# Reading the interface between a nanobody and the NrdR ATP-cone domain

The target is the ATP-cone domain of NrdR, a transcriptional repressor from Hydrogenovibrio crunogenus. The binding site is mostly helical, with a short stretch of loop and strand, and it mixes hydrophobic side chains with glutamates, glutamines and an arginine.

Target sequence: PRVIKSDGNRERFDDDKIRRGLIKALEKRPVASEAIDQVVNRIHKQLTAEGVREIPSSQIGELLMEALKELDQVAYVRFASVYRSFQDVNA

Starting nanobody sequence: EVQLVESGGGLVKPGGSLRLSCAASGFTLVGYGMAWFRQAPGKEREFVSKIENTTNIEYADSVKGRFTISRDNAKNSLYLQMNSLRAEDTAVYYCARLGLLENPGHTIWGQGTLVTVSS

A model of the two together, with the target as the first chain:
């Protein structure tokens, strides 16, 4: 799907960008890289199969925060803080 | 904050139909697996139906062909169309948001809506 940034611009859903953000949030946490890949692929597959053509970047961020909560509570708290700042950059 | 609120339950005769609704607030349905469960008096909560996306829908054997799960992303709502209802369908029906990795401890539950199928 296309991602609608806060400034209204559209770009393609970028698995690598999302993966890199999760890797940073999970730095030094006991979470395998395979679990990170599983999360990214699940989100992309769900959005694609649902027929979503466009999605706000804020909704992708919310999904990532919930995924982190399931993966590692400490990383979730850290990611939530970084994500709020990161949203402004992605706009 | 995150809430699921079920509605549409009631009393219906065998062979009748009901449509259950589940309004979600505090999150957007897109991207989550959503499900219906039910619990009859004196029994454990049991799976009824799950929708991951439009191409990945599951039903319990006991409801296949009679129940249809769907979702409306614009209204942020989940539905269960129940046809050909039977007495054994009597239960409290619960809407659920499944964890993204399907961890049971991360399921979010609604408060339930009572369906009674009786003459």
């Amino acid at each position: 799907p296309r991602v609608i940034k806060s400034d209204g611009n559209r770009e393609r859903f970028d698995d690598d960008k999302i993966r890199r953000g999760l890797i940073k949030a999970l730095e030094k946490r006991p979470v395998a890289s395979e679990a990170i890949d599983q999360v990214v692929n699940r989100i992309h597959k769900q959005l694609t199969a649902e027929g979503v053509r466009e999605i706000p970047s804020s909704q992708i961020g919310e999904l990532l925060m919930e995924a982190l909560k399931e993966l590692d509570q400490v990383a979730y708290v850290r990611f939530a803080s970084v994500y709020r700042s990161f949203q402004d950059v992605n706009a | 904050e995150v809430q699921l609120v079920e509605s549409g339950g009631g009393l219906v005769k065998p062979g009748g139909s009901l449509r259950l609704s589940c309004a979600a607030s505090g999150f957007t349905l897109v991207g989550y697996g959503m499900a219906w469960f039910r619990q009859a008096p004196g029994k454990e909560r049991e799976f009824v139906s799950k929708i991951e996306n439009t191409t990945n829908i599951e039903y319990a054997d006991s409801v296949k062909g009679r129940f249809t799960i769907s979702r409306d992303n614009a209204k942020n709502s989940l539905y269960l169309q129940m046809n050909s209802l039977r007495a054994e369908d009597t239960a409290v029906y619960y809407c659920a948001r499944l964890g993204l990795l399907e961890n049971p401890g991360h399921t979010i539950w609604g408060q339930g809506t009572l369906v009674t199928v009786s003459s």

All structures and binding effects here are model predictions, and experiments might show something different. Numbering runs sequentially along each chain and follows no antibody scheme.

All three of the nanobody's binding loops (CDRs) meet the target. CDR1 lies against target Q59, L63 and E66, CDR2 reaches R42, Q46 and A49, and CDR3 sets two leucines against a patch that includes V39, L63, A67 and L71. Each candidate is compared with the parent sequence, the best design up to that point.

## 1. E52S

In CDR2, E52 forms a salt bridge with target R42 and hydrogen bonds to target Q46 through both backbone and side chain. With serine here, predicted affinity decreases sharply. No reliable binding pose emerges, so the cause is uncertain, but serine gives up both charge and bulk, and either could matter.

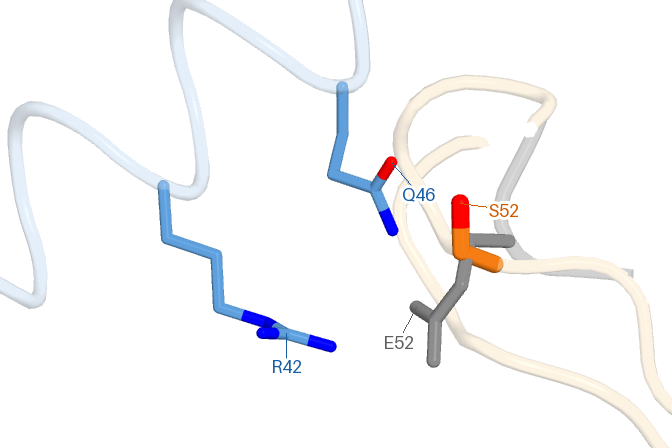
E52S laid onto the parent's pose near target R42 and Q46, with the old side chain gray, the new one orange and target residues blue. Here and below, any dashes link polar atoms that lie close in one sampled model; a bond that most other predictions lack is treated as absent in the text.

## 2. V30A, G31N and T55V

Binder V30 and G31 graze the surface around target L47 and L63, while T55 brushes target A49. This candidate is expected to be a weaker binder. It cannot be placed confidently on the target, and the light original contacts do not explain the loss.

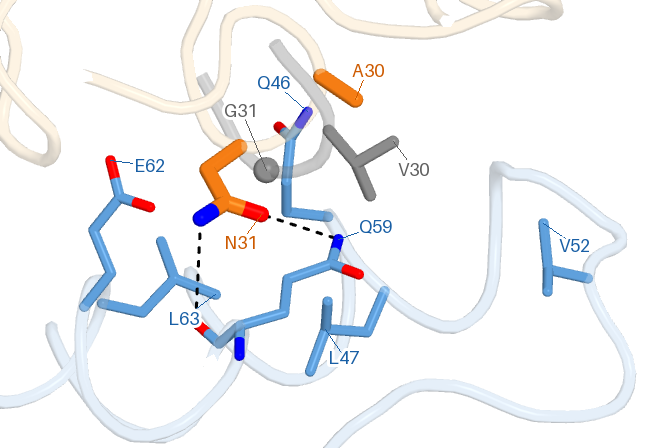
G31N and V30A with target Q46, L47, V52, Q59 and L63.

## 3. T54R

T54, in CDR2, hydrogen bonds to the backbone of target A49. Predicted affinity increases with arginine, and T54R enters the parent sequence. R54 rests against target E50 and makes a backbone hydrogen bond to it. A long, positive side chain plausibly suits this acidic neighbor, although no salt bridge appears.

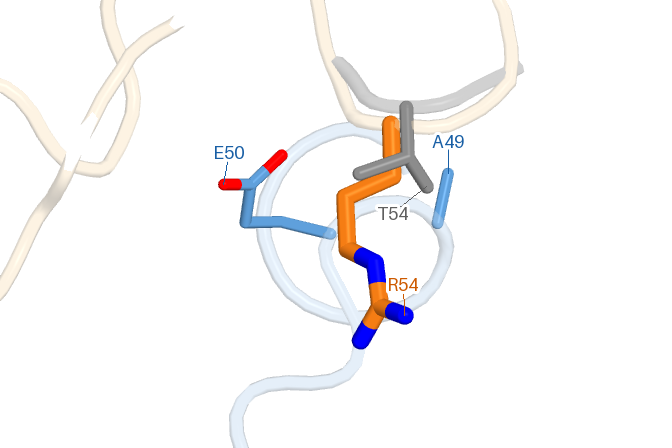
T54R beside target A49 and E50.

## 4. T28P, V30R and E102G

Binder T28 leans on target Q59, V30 skims the area around target V52, and E102 in CDR3 pairs with target R42. Together these substitutions decrease predicted affinity.

P28 keeps the Q59 contact, and R30 reaches target E50, V52 and Q59. However, G102 loses the salt bridge, and binder E52 and R54 each lose a hydrogen bond. These losses may outweigh the gains.

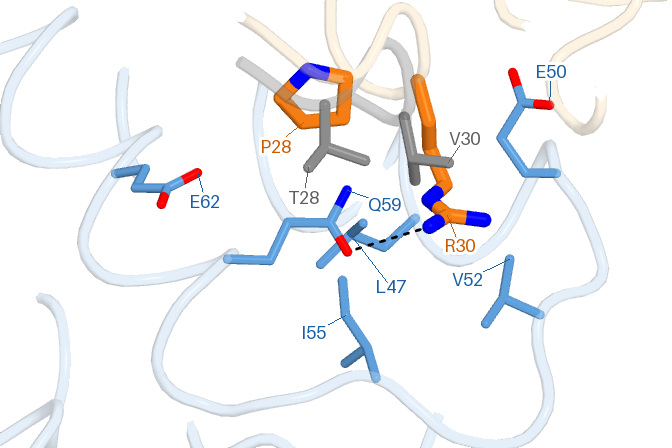
V30R and T28P near target E50, V52 and Q59.

## 5. T28A and L100E

T28 contacts target Q59. L100, in CDR3, nestles against target L63, E66 and A67, with backbone hydrogen bonds to R42 and E70. The result is expected to be a much weaker binder.

The nanobody adopts a different pose, leaving A28 without a stable contact and E100 near the like-charged target E34. Glutamate probably fits poorly into leucine's hydrophobic, acid-flanked site, though its effect is not isolated.

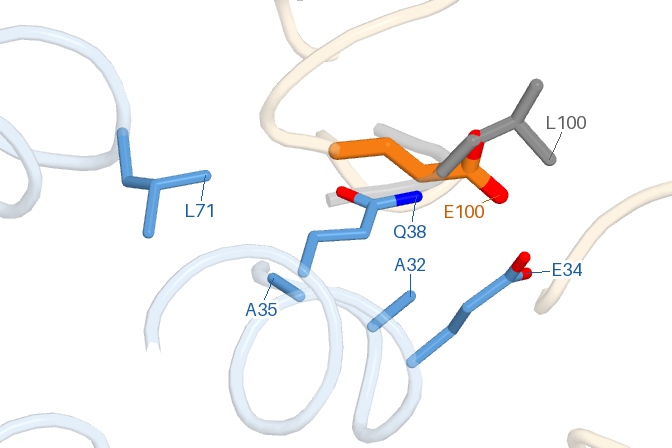
L100E with the old binder laid onto the new pose, near target A32, E34, A35, Q38 and L71.

## 6. V30T and Y32V

In CDR1, V30 makes only glancing contacts, whereas Y32 lies against target L63 and E66. Predicted affinity decreases greatly, and there is no dependable pose to inspect. One possible reason is that valine cannot cover the surface that the aromatic ring does.

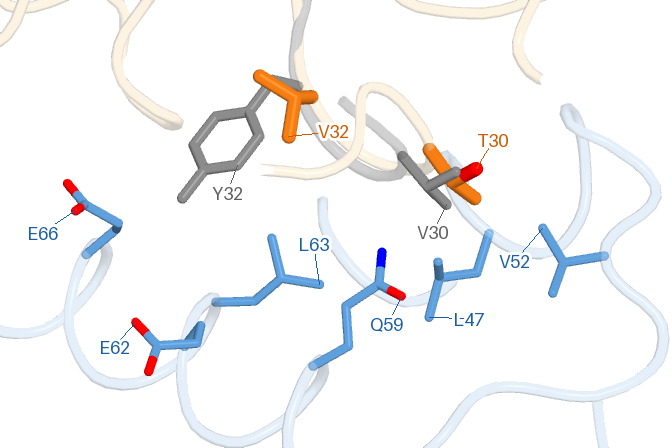
V30T and Y32V near target L47, V52, L63 and E66.

## 7. G31D and L101T

G31 sits lightly by target Q46, L47 and L63. L101 contacts target V39, E70 and L71 and makes a backbone hydrogen bond to E70. A far weaker binder is expected, with no convincing placement. Both substitutions bring polar groups toward hydrophobic surface, so either could be responsible.

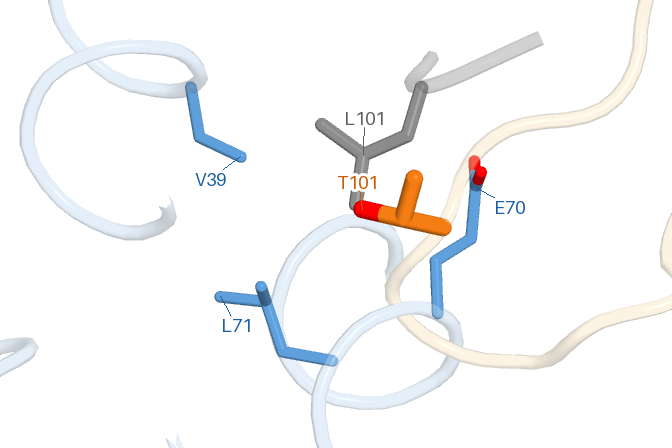
L101T laid onto the parent's pose beside target V39, E70 and L71.

## 8. Y32T and L101H

Y32 covers target L63 and E66, and L101 covers target V39, E70 and L71. Replacing both brings a large decrease in predicted affinity and leaves the pose unresolved. Threonine is much smaller than tyrosine and histidine more polar than leucine, so packing may suffer in both loops.

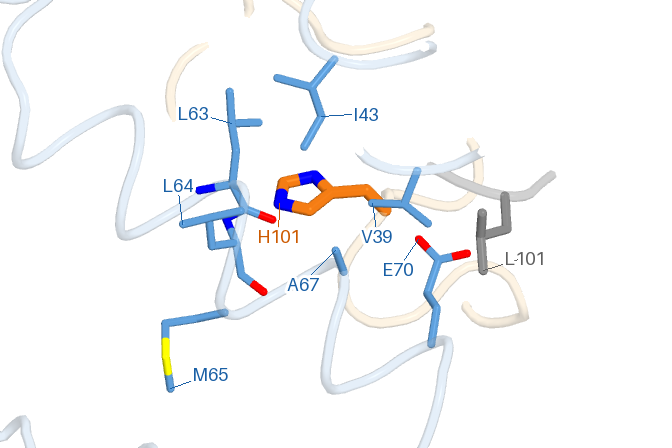
L101H laid onto the parent's pose among target residues including V39, I43, A67 and E70.

## 9. Y32V and N53R

Y32 rests on target L63 and E66, while N53 hydrogen bonds to target Q46 and touches A49 and E50. Predicted affinity decreases steeply, and no trustworthy pose is found. Three candidates lacking Y32 have now fared very poorly. This suggests that the ring matters, although each carries a second substitution.

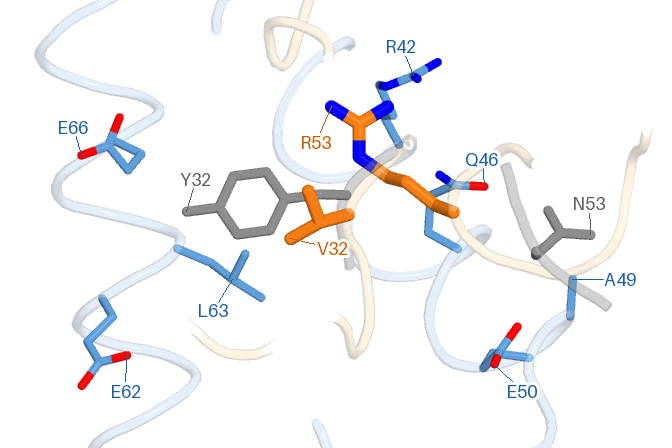
N53R and Y32V laid onto the parent's pose near target Q46, A49, E50, L63 and E66.

## 10. V30M, R54Y and H106N

V30 grazes target V52 and its neighbors, R54 engages target E50, and H106 in CDR3 lies against target K69 and E70. This combination is expected to be a weaker binder.

M30 gains contacts with target E50, V52 and Q59, and N106 hydrogen bonds to E70. In CDR2, Y54 still touches E50 but lacks the backbone hydrogen bond, and N53 loses its bond to target Q46. The cost may lie there.

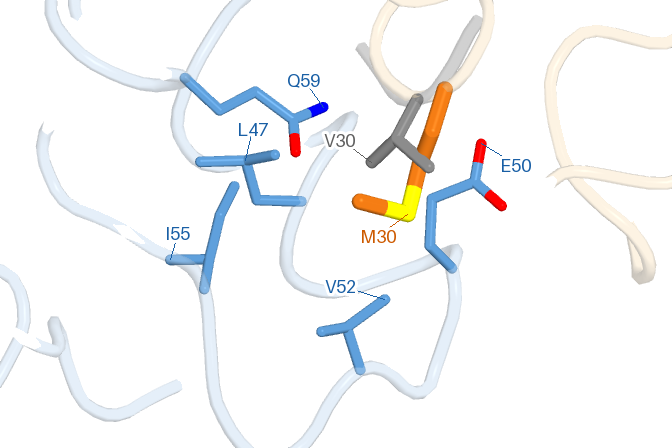
V30M near target L47, E50, V52, I55 and Q59.

## 11. G31L, T55S and E102G

G31 and T55 have only faint target contacts, while E102 forms a salt bridge with target R42. Predicted affinity is essentially unchanged, so the parent sequence stays.

L31 now presses against target L63, S55 has no lasting contact, and the salt bridge is gone. Hydrogen bonds also shift around target Q46. Added hydrophobic packing may offset the lost polar contacts.

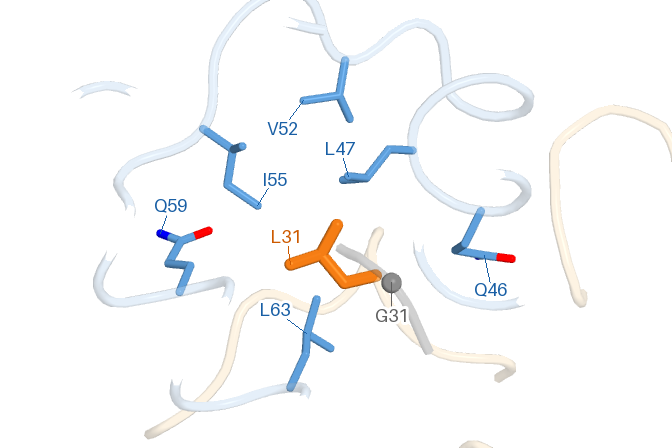
G31L near target L47, I55, Q59 and L63.

## 12. V30R

V30 loosely borders target L47, V52, Q59 and L63. With arginine as the only substitution, predicted affinity decreases. R30 settles against V52 and Q59, with a backbone hydrogen bond to Q59, but binder N53 and R54 lose their hydrogen bonds to target Q46 and E50. In this background, CDR1 seems to gain at the expense of CDR2.

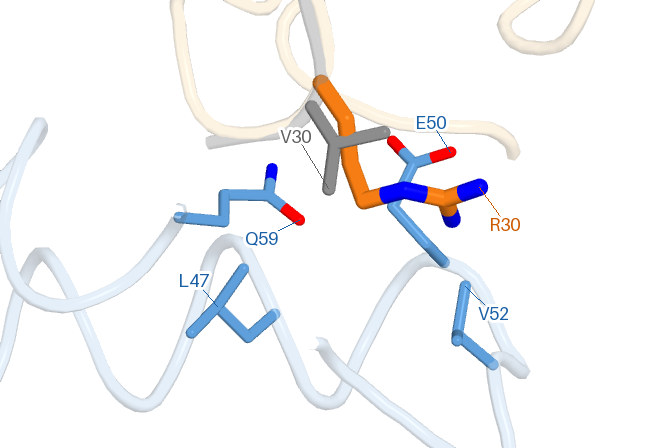
V30R beside target L47, E50, V52 and Q59.

## 13. T28P, V30R and G31L

All three positions lie in CDR1, where T28 touches target Q59, and V30 and G31 hardly reach target L47 and L63. This candidate is expected to be a stronger binder and becomes the parent sequence.

P28 retains the Q59 contact, L31 fits against target I55 and L63, and R30 contacts V52 while its backbone bonds to Q46. Binder E52 and N53 each give up a hydrogen bond to Q46. Since V30R alone is unfavorable, context matters: perhaps leucine fills hydrophobic space while proline restrains the loop. No single substitution can take the credit.

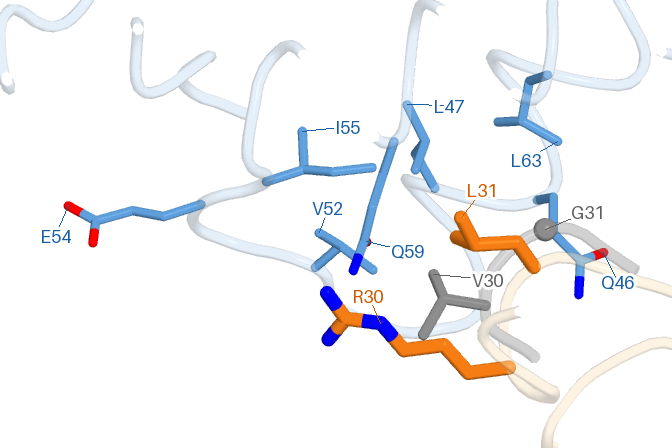
V30R and G31L near target Q46, V52, I55 and L63.

## 14. E52L and H106P

E52 still has its salt bridge to target R42 and backbone hydrogen bond to Q46, and H106 touches target K69 and E70. Predicted affinity increases, and both substitutions are carried forward.

L52 keeps the backbone bond without the salt bridge, and P106 has no persistent target contact. CDR3 contacts rearrange: L101 moves from target Q38 and V39 to E70 and L71, E102 hydrogen bonds to Q38, and L100 loses its backbone bond to R42. The loop may sit more favorably, but this comparison cannot separate the two substitutions.

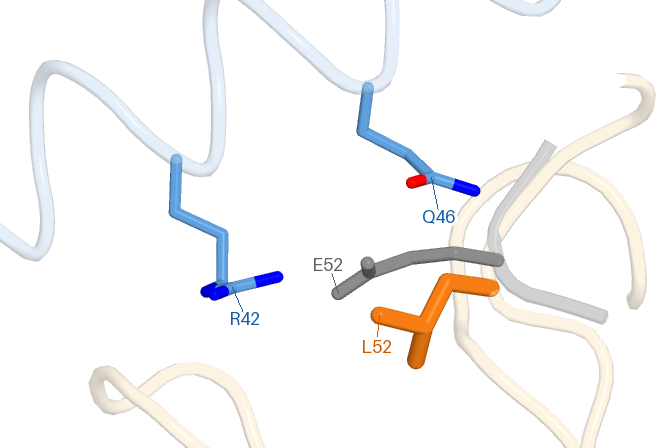
E52L beside target R42 and Q46.

## 15. L31V and L52P

L31 lies against target I55, Q59 and L63, and the L52 backbone bonds to target Q46. The candidate is expected to be a far weaker binder, and its pose is uncertain. Valine has less reach than leucine, while proline removes a backbone NH and could distort CDR2. Either might explain the loss.

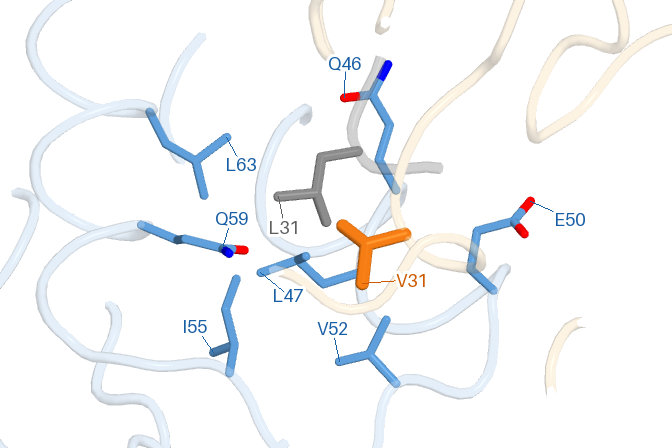
L31V near target L47, I55, Q59 and L63.

## 16. L52E

This substitution restores glutamate in place of L52, whose backbone bonds to target Q46. Predicted affinity decreases, so leucine stays. E52 keeps the backbone bond and regains the salt bridge to target R42, so the contacts do not explain the result. Given serine's poor showing in the starting background, bulk may matter more here than charge, and a salt bridge may not repay the cost of removing water from glutamate.

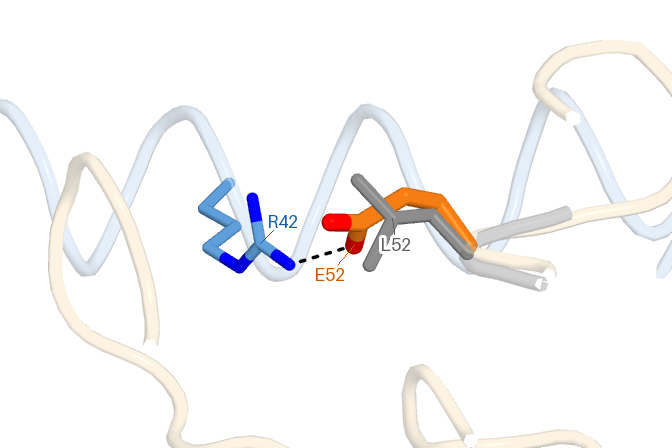
L52E beside target R42.

## The best design and what the target favors

Candidate 14 ranks highest, carrying T28P, V30R, G31L, E52L, T54R and H106P. It is expected to be a much stronger binder than the starting nanobody, with moderate confidence in its modelled interface.

Final sequence: EVQLVESGGGLVKPGGSLRLSCAASGFPLRLYGMAWFRQAPGKEREFVSKILNRTNIEYADSVKGRFTISRDNAKNSLYLQMNSLRAEDTAVYYCARLGLLENPGPTIWGQGTLVTVSS

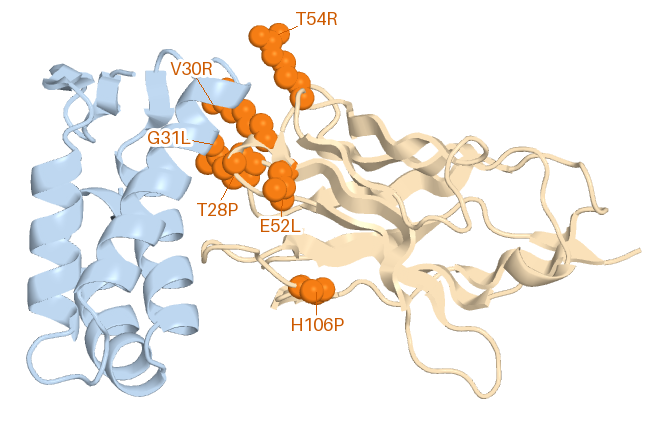
The whole final complex, with the target pale blue, the binder pale orange and side chains that differ from the start as orange spheres.

The predictions favor a hydrophobic center, with binder L31, Y32 and L100 gathered around target L63, and L101 against target E70 and L71. Polar contacts accompany it. Arginine is favored at binder position 54, beside target E50, which also engages framework R71 and N73, while binder R97 pairs with target E66. Those last three binder positions are untested.

At binder position 52, the predictions prefer leucine to glutamate, with the backbone bond to target Q46 preserved. They support P28, R30 and L31 as a set, and P106 in company with L52. They disfavor serine at 52, R30 on its own, and combinations that shrink Y32, put polar or charged side chains at 100 or 101, or pair a shorter residue at 31 with proline at 52.